Engineer: The target is a protein-tyrosine-phosphatase from Actinomycetes: MRVLMVCTGNICRSTMAHQVLDEAVAAGGLSGAVRVDSAGVSDEEHGNPIDPRAARVLRAHGHGVPDHRARQVRADELADWDLVLAMTSSHYAALSRLRDRARPGGRAPEIRMFRDFAPQCAHLPEGPGRDKDLPDPWYGDYGDFVDTLAVIERSTPALVDYVRP

The starting minibinder is: MSEAEAERLRREILSNLRQTKAAAQAGDAFRIAKFSHQAYAHAFELGSKEAFHEIHMLRRHFRGKRLGRKEFREAVRRADEVLAKVSAQ

Computed backbone of the complex, before any changes:
């Protein structure tokens, strides 16, 4: 099972979600069966490491900090993924368009909203909706990064169950 | 944090801000993002809320935008303003 986390710049949301799920996969003994990575819909942060506020909140809550370099998702890589997780409805739409442009005859990933796996969203139908958007913490302060990590942490058990063989 | 370590971080912040300005003069959006990110990461490590705020506001002005000639000229002006403010701290 190959899982890709996607946000805009690939330095905050997708990077934190990647780290937390990767740790949970390892703790569950699933590292041989589940692979996790992250990317952005934009190249605006290309080559940049994780945001320093995201790194701090990860450490403060007992997580590792990834050795990360931001990258843009490519259409030609989508066949390599089984599950692509969009942080917002805008990301979902962009990824859907990218999948539609991928070469016919190849594999196509399932695209889900990240918060489809959040307990607070369990009553909502699957698929995009603005009430499932995980806001960009970059424009906020440290507290917004704490809130973002809390959503990621609460969603991760359901993600592990979903991707388990 | 030692005083020598804090002084090193201040030098790194200013160096990266000068490189941000040079990138803006060259119309190089990727280098603007690279050097401004390094600058505010150093400001965050230093614990200077004032320097971090100024650099974050600089980055916020250009984040998520397509940068053309006018935007690059504005980036030069803003990088100069941030350099002056951070140098005075």
């Amino acid at each position: 099972m190959r899982v890709l986390m996607v946000c805009t710049g690939n330095i905050c949301r997708s990077t934190m979600a990647h780290q937390v799920l990767d740790e949970a996969v390892a703790a569950g003994g699933l590292s041989g069966a589940v692979r996790v990575d992250s990317a952005g819909v934009s190249d605006e942060e290309h080559g940049n490491p994780i945001d320093p506020r995201a790194a701090r909140v990860l450490r403060a809550h007992g997580h590792g900090v990834p050795d990360h370099r931001a990258r843009q998702v490519r259409a030609d890589e989508l066949a390599d993924w089984d599950l692509v997780l969009a942080m917002t409805s805008s990301h979902y739409a962009a990824l859907s368009r990218l999948r539609d442009r991928a070469r016919p005859g190849g594999r196509a990933p399932e695209i889900r909203m990240f918060r489809d796996f959040a307990p607070q969203c369990a009553h909502l139908p699957e698929g995009p909706g603005r009430d499932k958007d995980l806001p960009d913490p970059w424009y906020g302060d440290y507290g917004d990064f704490v809130d973002t990590l809390a959503v990621i942490e609460r969603s991760t058990p359901a993600l592990v169950d979903y991707v388990r063989p | 944090m030692s005083e020598a370590e804090a002084e090193r971080l201040r030098r790194e912040i200013l160096s990266n801000l000068r490189q941000t300005k040079a990138a803006a003069q060259a119309g190089d959006a990727f280098r603007i993002a690279k050097f401004s990110h390094q600058a505010y990461a150093h400001a965050f490590e230093l614990g200077s809320k004032e320097a971090f705020h100024e650099i974050h506001m600089l980055r916020r002005h250009f984040r998520g935008k397509r940068l053309g000639r006018k935007e690059f000229r504005e980036a030069v002006r803003r990088a100069d303003e941030v350099l002056a403010k951070v140098s005075a701290q």

Analyst: Every structure and effect on binding here is computed, and none is measured.

Engineer: What does R63→E do? In the baseline, this binder loop arginine forms a salt bridge with target E45 and lies against W138 and Y139.

Analyst: The variant ranks far lower, and its position on the target is uncertain. Reversing the charge probably turns attraction to target E45 into repulsion.

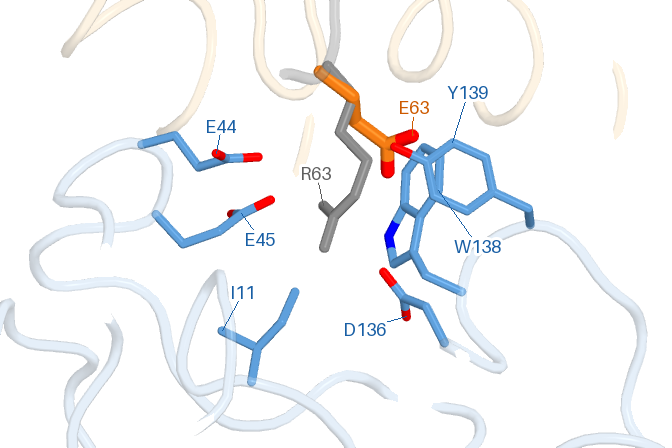
R63→E laid onto the baseline pose, with the old side chain gray, the new one orange and target residues, including E45, W138 and Y139, blue. In every panel, a dashed line is a polar contact in that particular model; the text follows the consensus of the predictions, so the two can differ.

Engineer: And Y40→H? This tyrosine on binder helix 2 hydrogen-bonds to target D51 and W138 and touches P52.

Analyst: It is predicted to diminish binding sharply. No reliable pose emerges, perhaps because the shorter histidine cannot reach the tyrosine's hydrogen-bond partners.

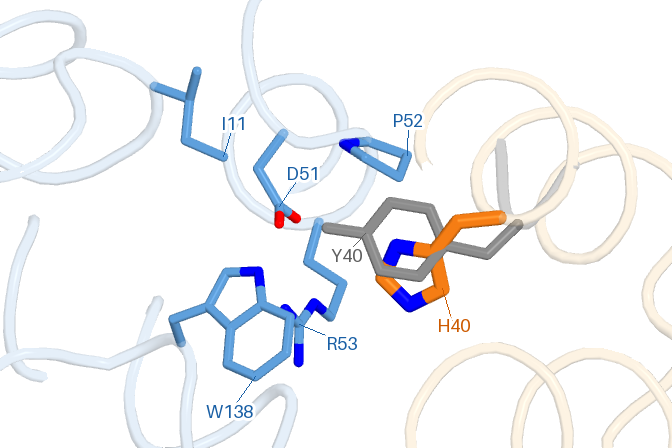
Y40→H beside target D51, P52 and W138.

Engineer: Its neighbor on the binder, A41, only grazes target P52. How does A41→L fare?

Analyst: The modelled interface deteriorates badly, leaving no dependable placement for the binder. A branched leucine may be too bulky for this spot.

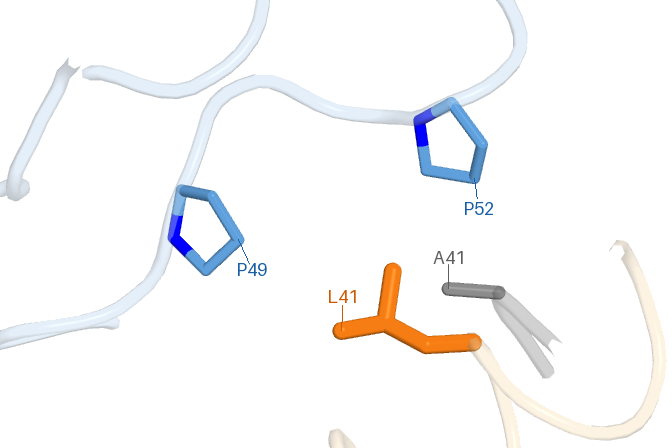
A41→L near target P49 and P52.

Engineer: What about A41→G, which removes the methyl group near target P52?

Analyst: That also ranks much lower. Glycine makes no consistent contact, and binder F30 loses its packing against target D43. Since glycine favors helices less than alanine does, helix 2 may become less stable.

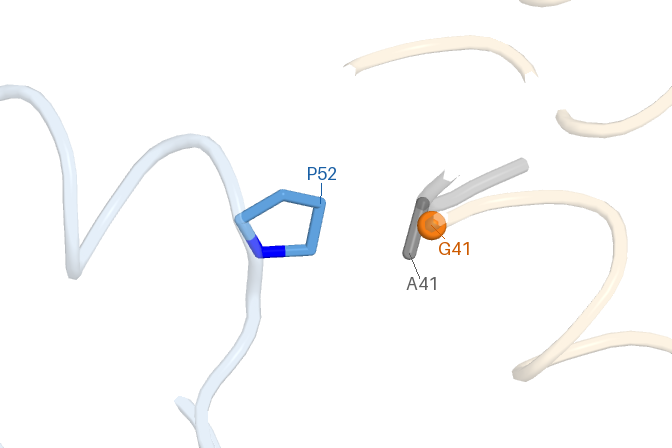
A41→G near target P52.

Engineer: R63→F puts an aromatic ring where the binder's arginine meets target E45, W138 and Y139. What happens?

Analyst: It is expected to reduce affinity greatly. The ring rests against target E44, E45, W138 and Y139, but the salt bridge is gone. Packing alone seems a poor substitute for positive charge beside these glutamates.

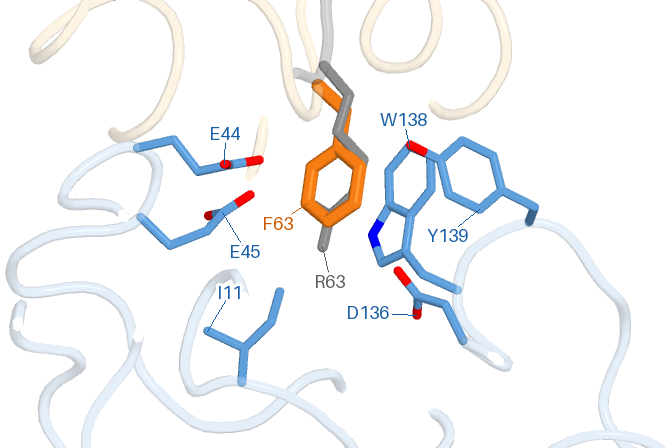
R63→F among target E44, E45, W138 and Y139.

Engineer: How about A41→M, with a long, flexible side chain replacing the alanine that brushes target P52?

Analyst: Predicted binding falls steeply. Methionine reaches target P49 and P52, while binder R63 loses contact with target Y139. Taken with leucine and glycine, this suggests that the position suits a residue that is both small and helix-forming.

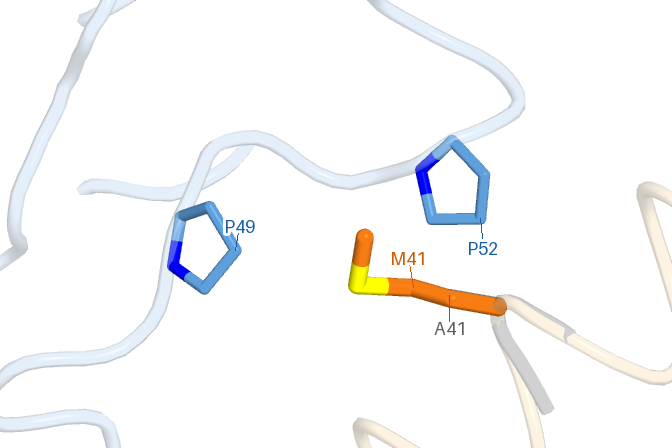
A41→M beside target P49 and P52.

Engineer: On binder helix 3, F52 leans against target R53. What follows from F52→A?

Analyst: The modelled interface deteriorates severely. Alanine has no lasting contact, and the hydrogen bonds from binder H37 to target P49 and from binder Y40 to target D51 and W138 disappear. The ring may therefore help hold helix 2 in position as well.

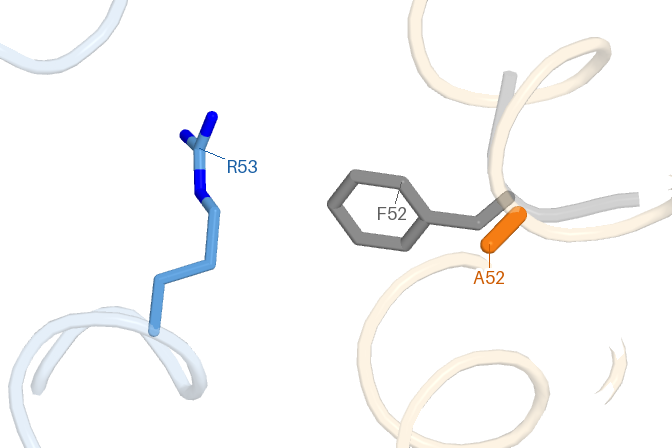
F52→A near target R53.

Engineer: What of H37→S? This histidine on binder helix 2 lies against target N48 and P49 and hydrogen-bonds to the P49 backbone.

Analyst: It ranks far below the baseline, and the binder cannot be placed with confidence. Serine is probably too small to cover the surface that the ring occupies.

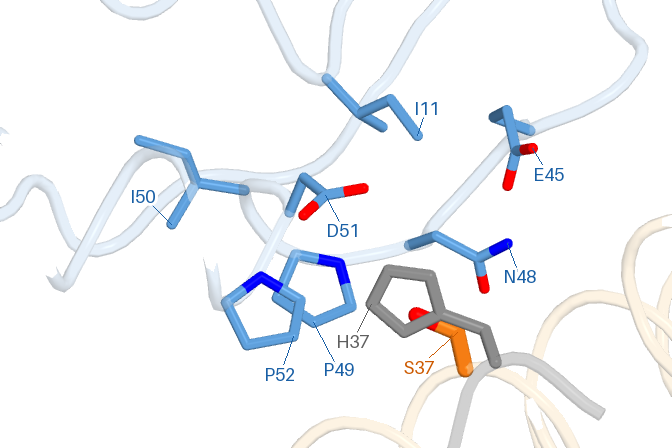
H37→S beside target N48, P49 and D51.

Engineer: Binder R60, on helix 3, touches target W138 and Y139 and hydrogen-bonds to the Y139 backbone. How does R60→Y fare?

Analyst: The modelled interface improves, and this variant becomes the baseline. Tyrosine gives up the hydrogen bond but still packs against both residues, and binder A41 settles against target P52. An aromatic ring may fit this aromatic patch better than a flexible, charged arginine does.

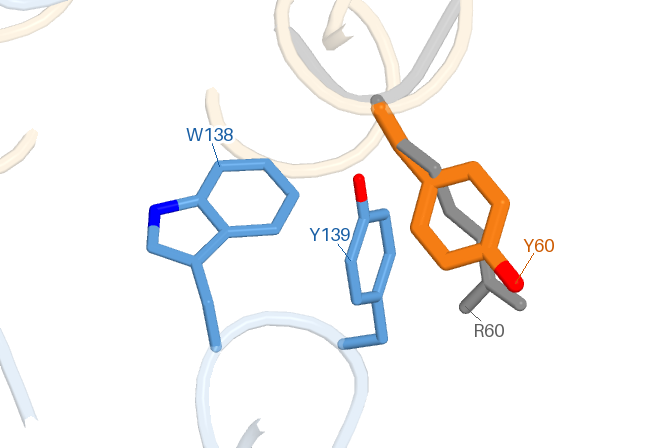
R60→Y beside target W138 and Y139.

Engineer: And K34→D, on binder helix 2, where the lysine only skims target N48?

Analyst: A large loss of affinity is expected. Aspartate skims N48 too, but binder H37 loses its hydrogen bond to target P49, and binder A41 its packing against target P52. The residue's own contact does not explain the drop, though negative charge may be unwelcome near this acidic target loop.

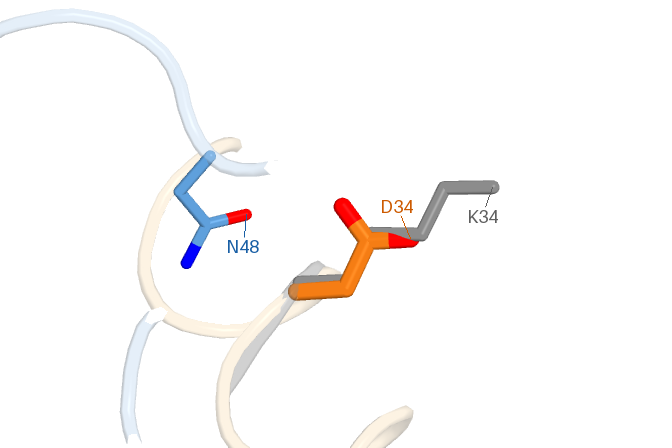
K34→D near target N48.

Engineer: H56 on binder helix 3 touches target W138 and hydrogen-bonds to its backbone. What does H56→V do?

Analyst: The variant ranks much lower. Valine still touches W138, but its side chain cannot hydrogen-bond. Binder R63 gains a salt bridge to target D136 while leaving Y139, and binder A41 loses its packing against target P52. The histidine's bond likely helps set the binder's position.

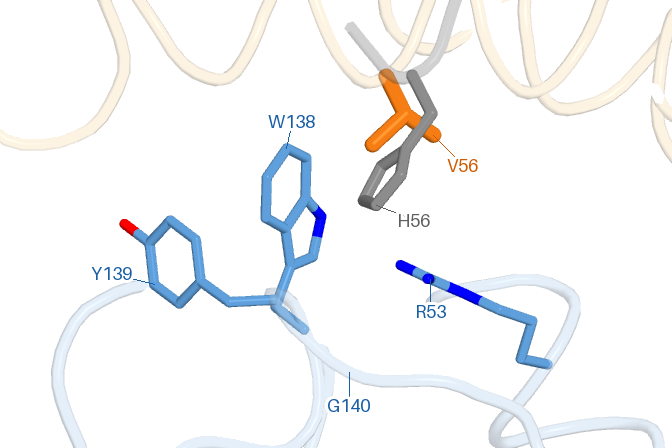
H56→V near target R53, W138 and Y139.

Engineer: One turn along that helix, R59 forms a salt bridge with target E45 and rests on W138. What about R59→G?

Analyst: It is predicted to diminish binding greatly. Glycine hardly reaches W138, and a new hydrogen bond from binder Y60 to the target Y139 backbone does not compensate. The lost charge and packing probably both matter, and glycine may also loosen the helix.

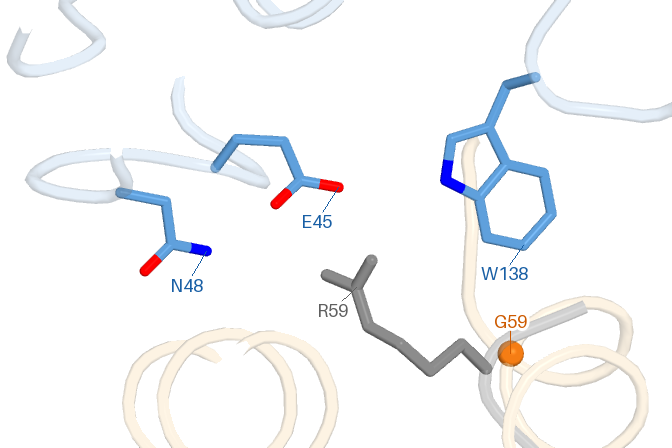
R59→G near target E45, N48 and W138.

Engineer: In this baseline, binder R63 makes salt bridges with target E44 and E45 and touches W138 and Y139. How does R63→P compare?

Analyst: It ranks lower. Proline touches only target E44, binder G64 loses its backbone hydrogen bond to that residue, and binder F30 leaves target D43. As with glutamate and phenylalanine, the likely cost is losing arginine's combination of reach and positive charge.

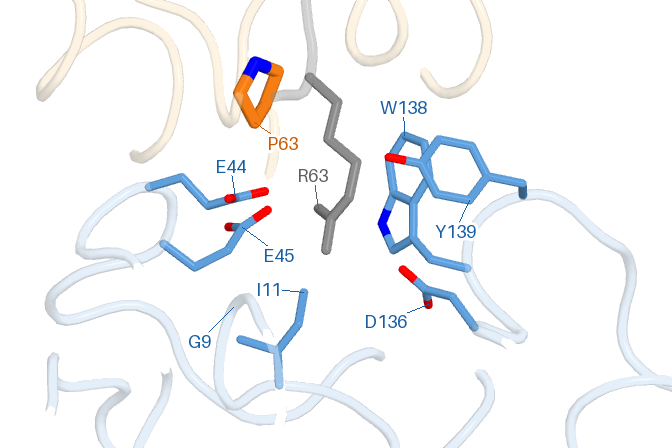
R63→P among target E44, E45, W138 and Y139.

Engineer: What happens with F30→H, on binder helix 2, where the phenylalanine sits against target D43?

Analyst: This substitution is expected to enhance affinity, and it joins R60→Y in the baseline. Histidine packs against target H46 instead of D43. A smaller, more polar ring may better suit this polar loop.

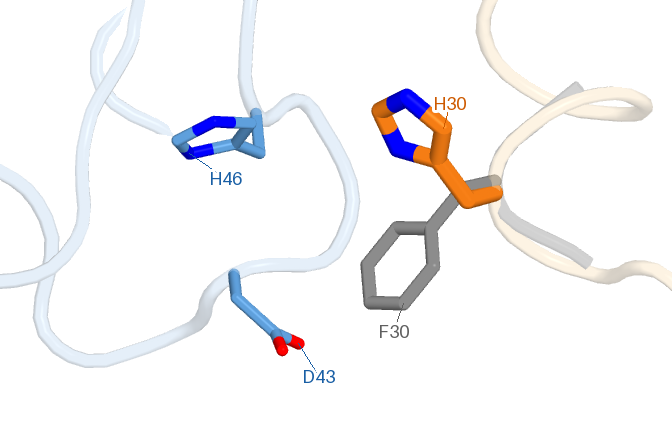
F30→H beside target D43 and H46.

Engineer: Binder A33, also on helix 2, hydrogen-bonds through its backbone to target N48. What does A33→K bring?

Analyst: The modelled interface deteriorates. Lysine keeps the backbone bond and adds contact with target E44, so the contacts leave the decline unexplained.

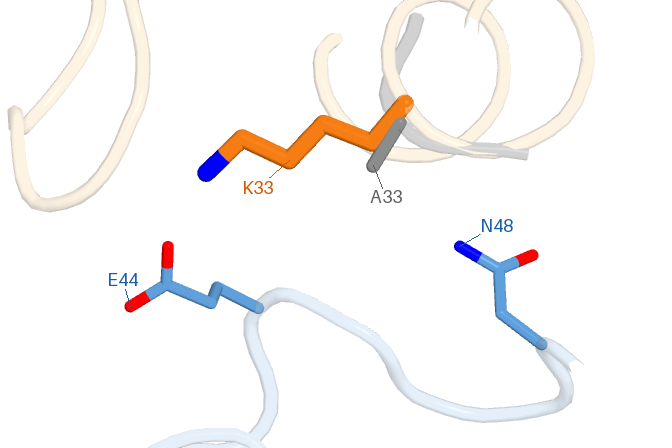
A33→K near target E44 and N48.

Engineer: And H37→F, replacing the binder histidine that lies against target N48 and P49 and bonds to the P49 backbone?

Analyst: Predicted binding is essentially unchanged, and the baseline keeps histidine. Phenylalanine loses the hydrogen bond but covers target N48, P49 and D51, while binder R63 gains a salt bridge to target D136. Set beside serine, this suggests that a ring filling the space matters more than that particular bond.

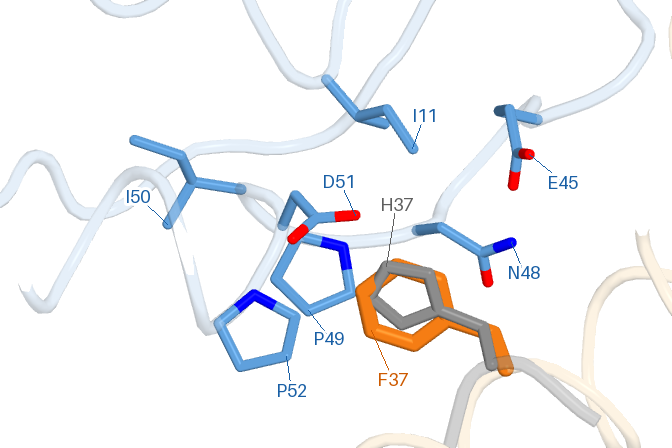
H37→F beside target N48, P49 and D51.

Engineer: Which design is best overall?

Analyst: The one carrying F30→H/R60→Y, which ranks far higher than the start and has a confidently predicted interface. Its sequence is: MSEAEAERLRREILSNLRQTKAAAQAGDAHRIAKFSHQAYAHAFELGSKEAFHEIHMLRYHFRGKRLGRKEFREAVRRADEVLAKVSAQ

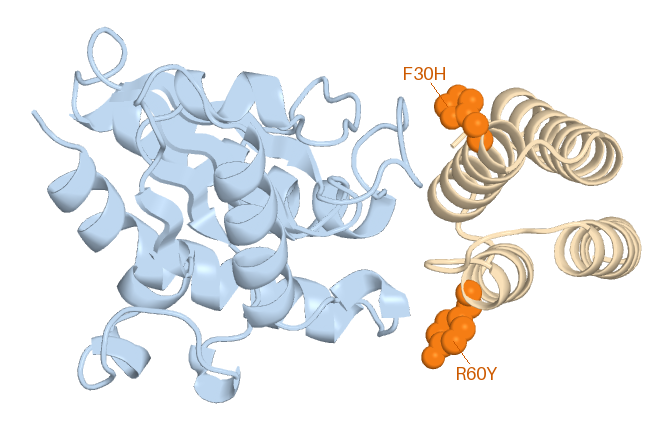
The whole final complex, with the target pale blue, the binder pale orange and the side chains of F30→H/R60→Y as orange spheres.

Engineer: So what does this target want from a binder?

Analyst: The predictions favor rings along the target's stretch from N48 to R53. That means tyrosine at binder position 40, with its hydrogen bonds to target D51 and W138, histidine or phenylalanine at binder position 37, and binder F52 against target R53. Binder F44 also covers target P52, R53 and R56, though no variant tests it.

Around target W138 and Y139, they favor a hydrogen-bonding histidine at binder position 56 and tyrosine over arginine at 60. The target loop from D43 to H46 appears to suit arginines at binder positions 59 and 63, paired with target E45, and histidine over phenylalanine at binder position 30.

They also favor keeping alanine at binder positions 33 and 41, and avoiding acidic residues at 34 and 63, glycine at helical positions 41 and 59, and small replacements for the rings at 37 and 52. Extra contact alone is a poor guide, since binder M41 and K33 both touch more of the target and still rank lower.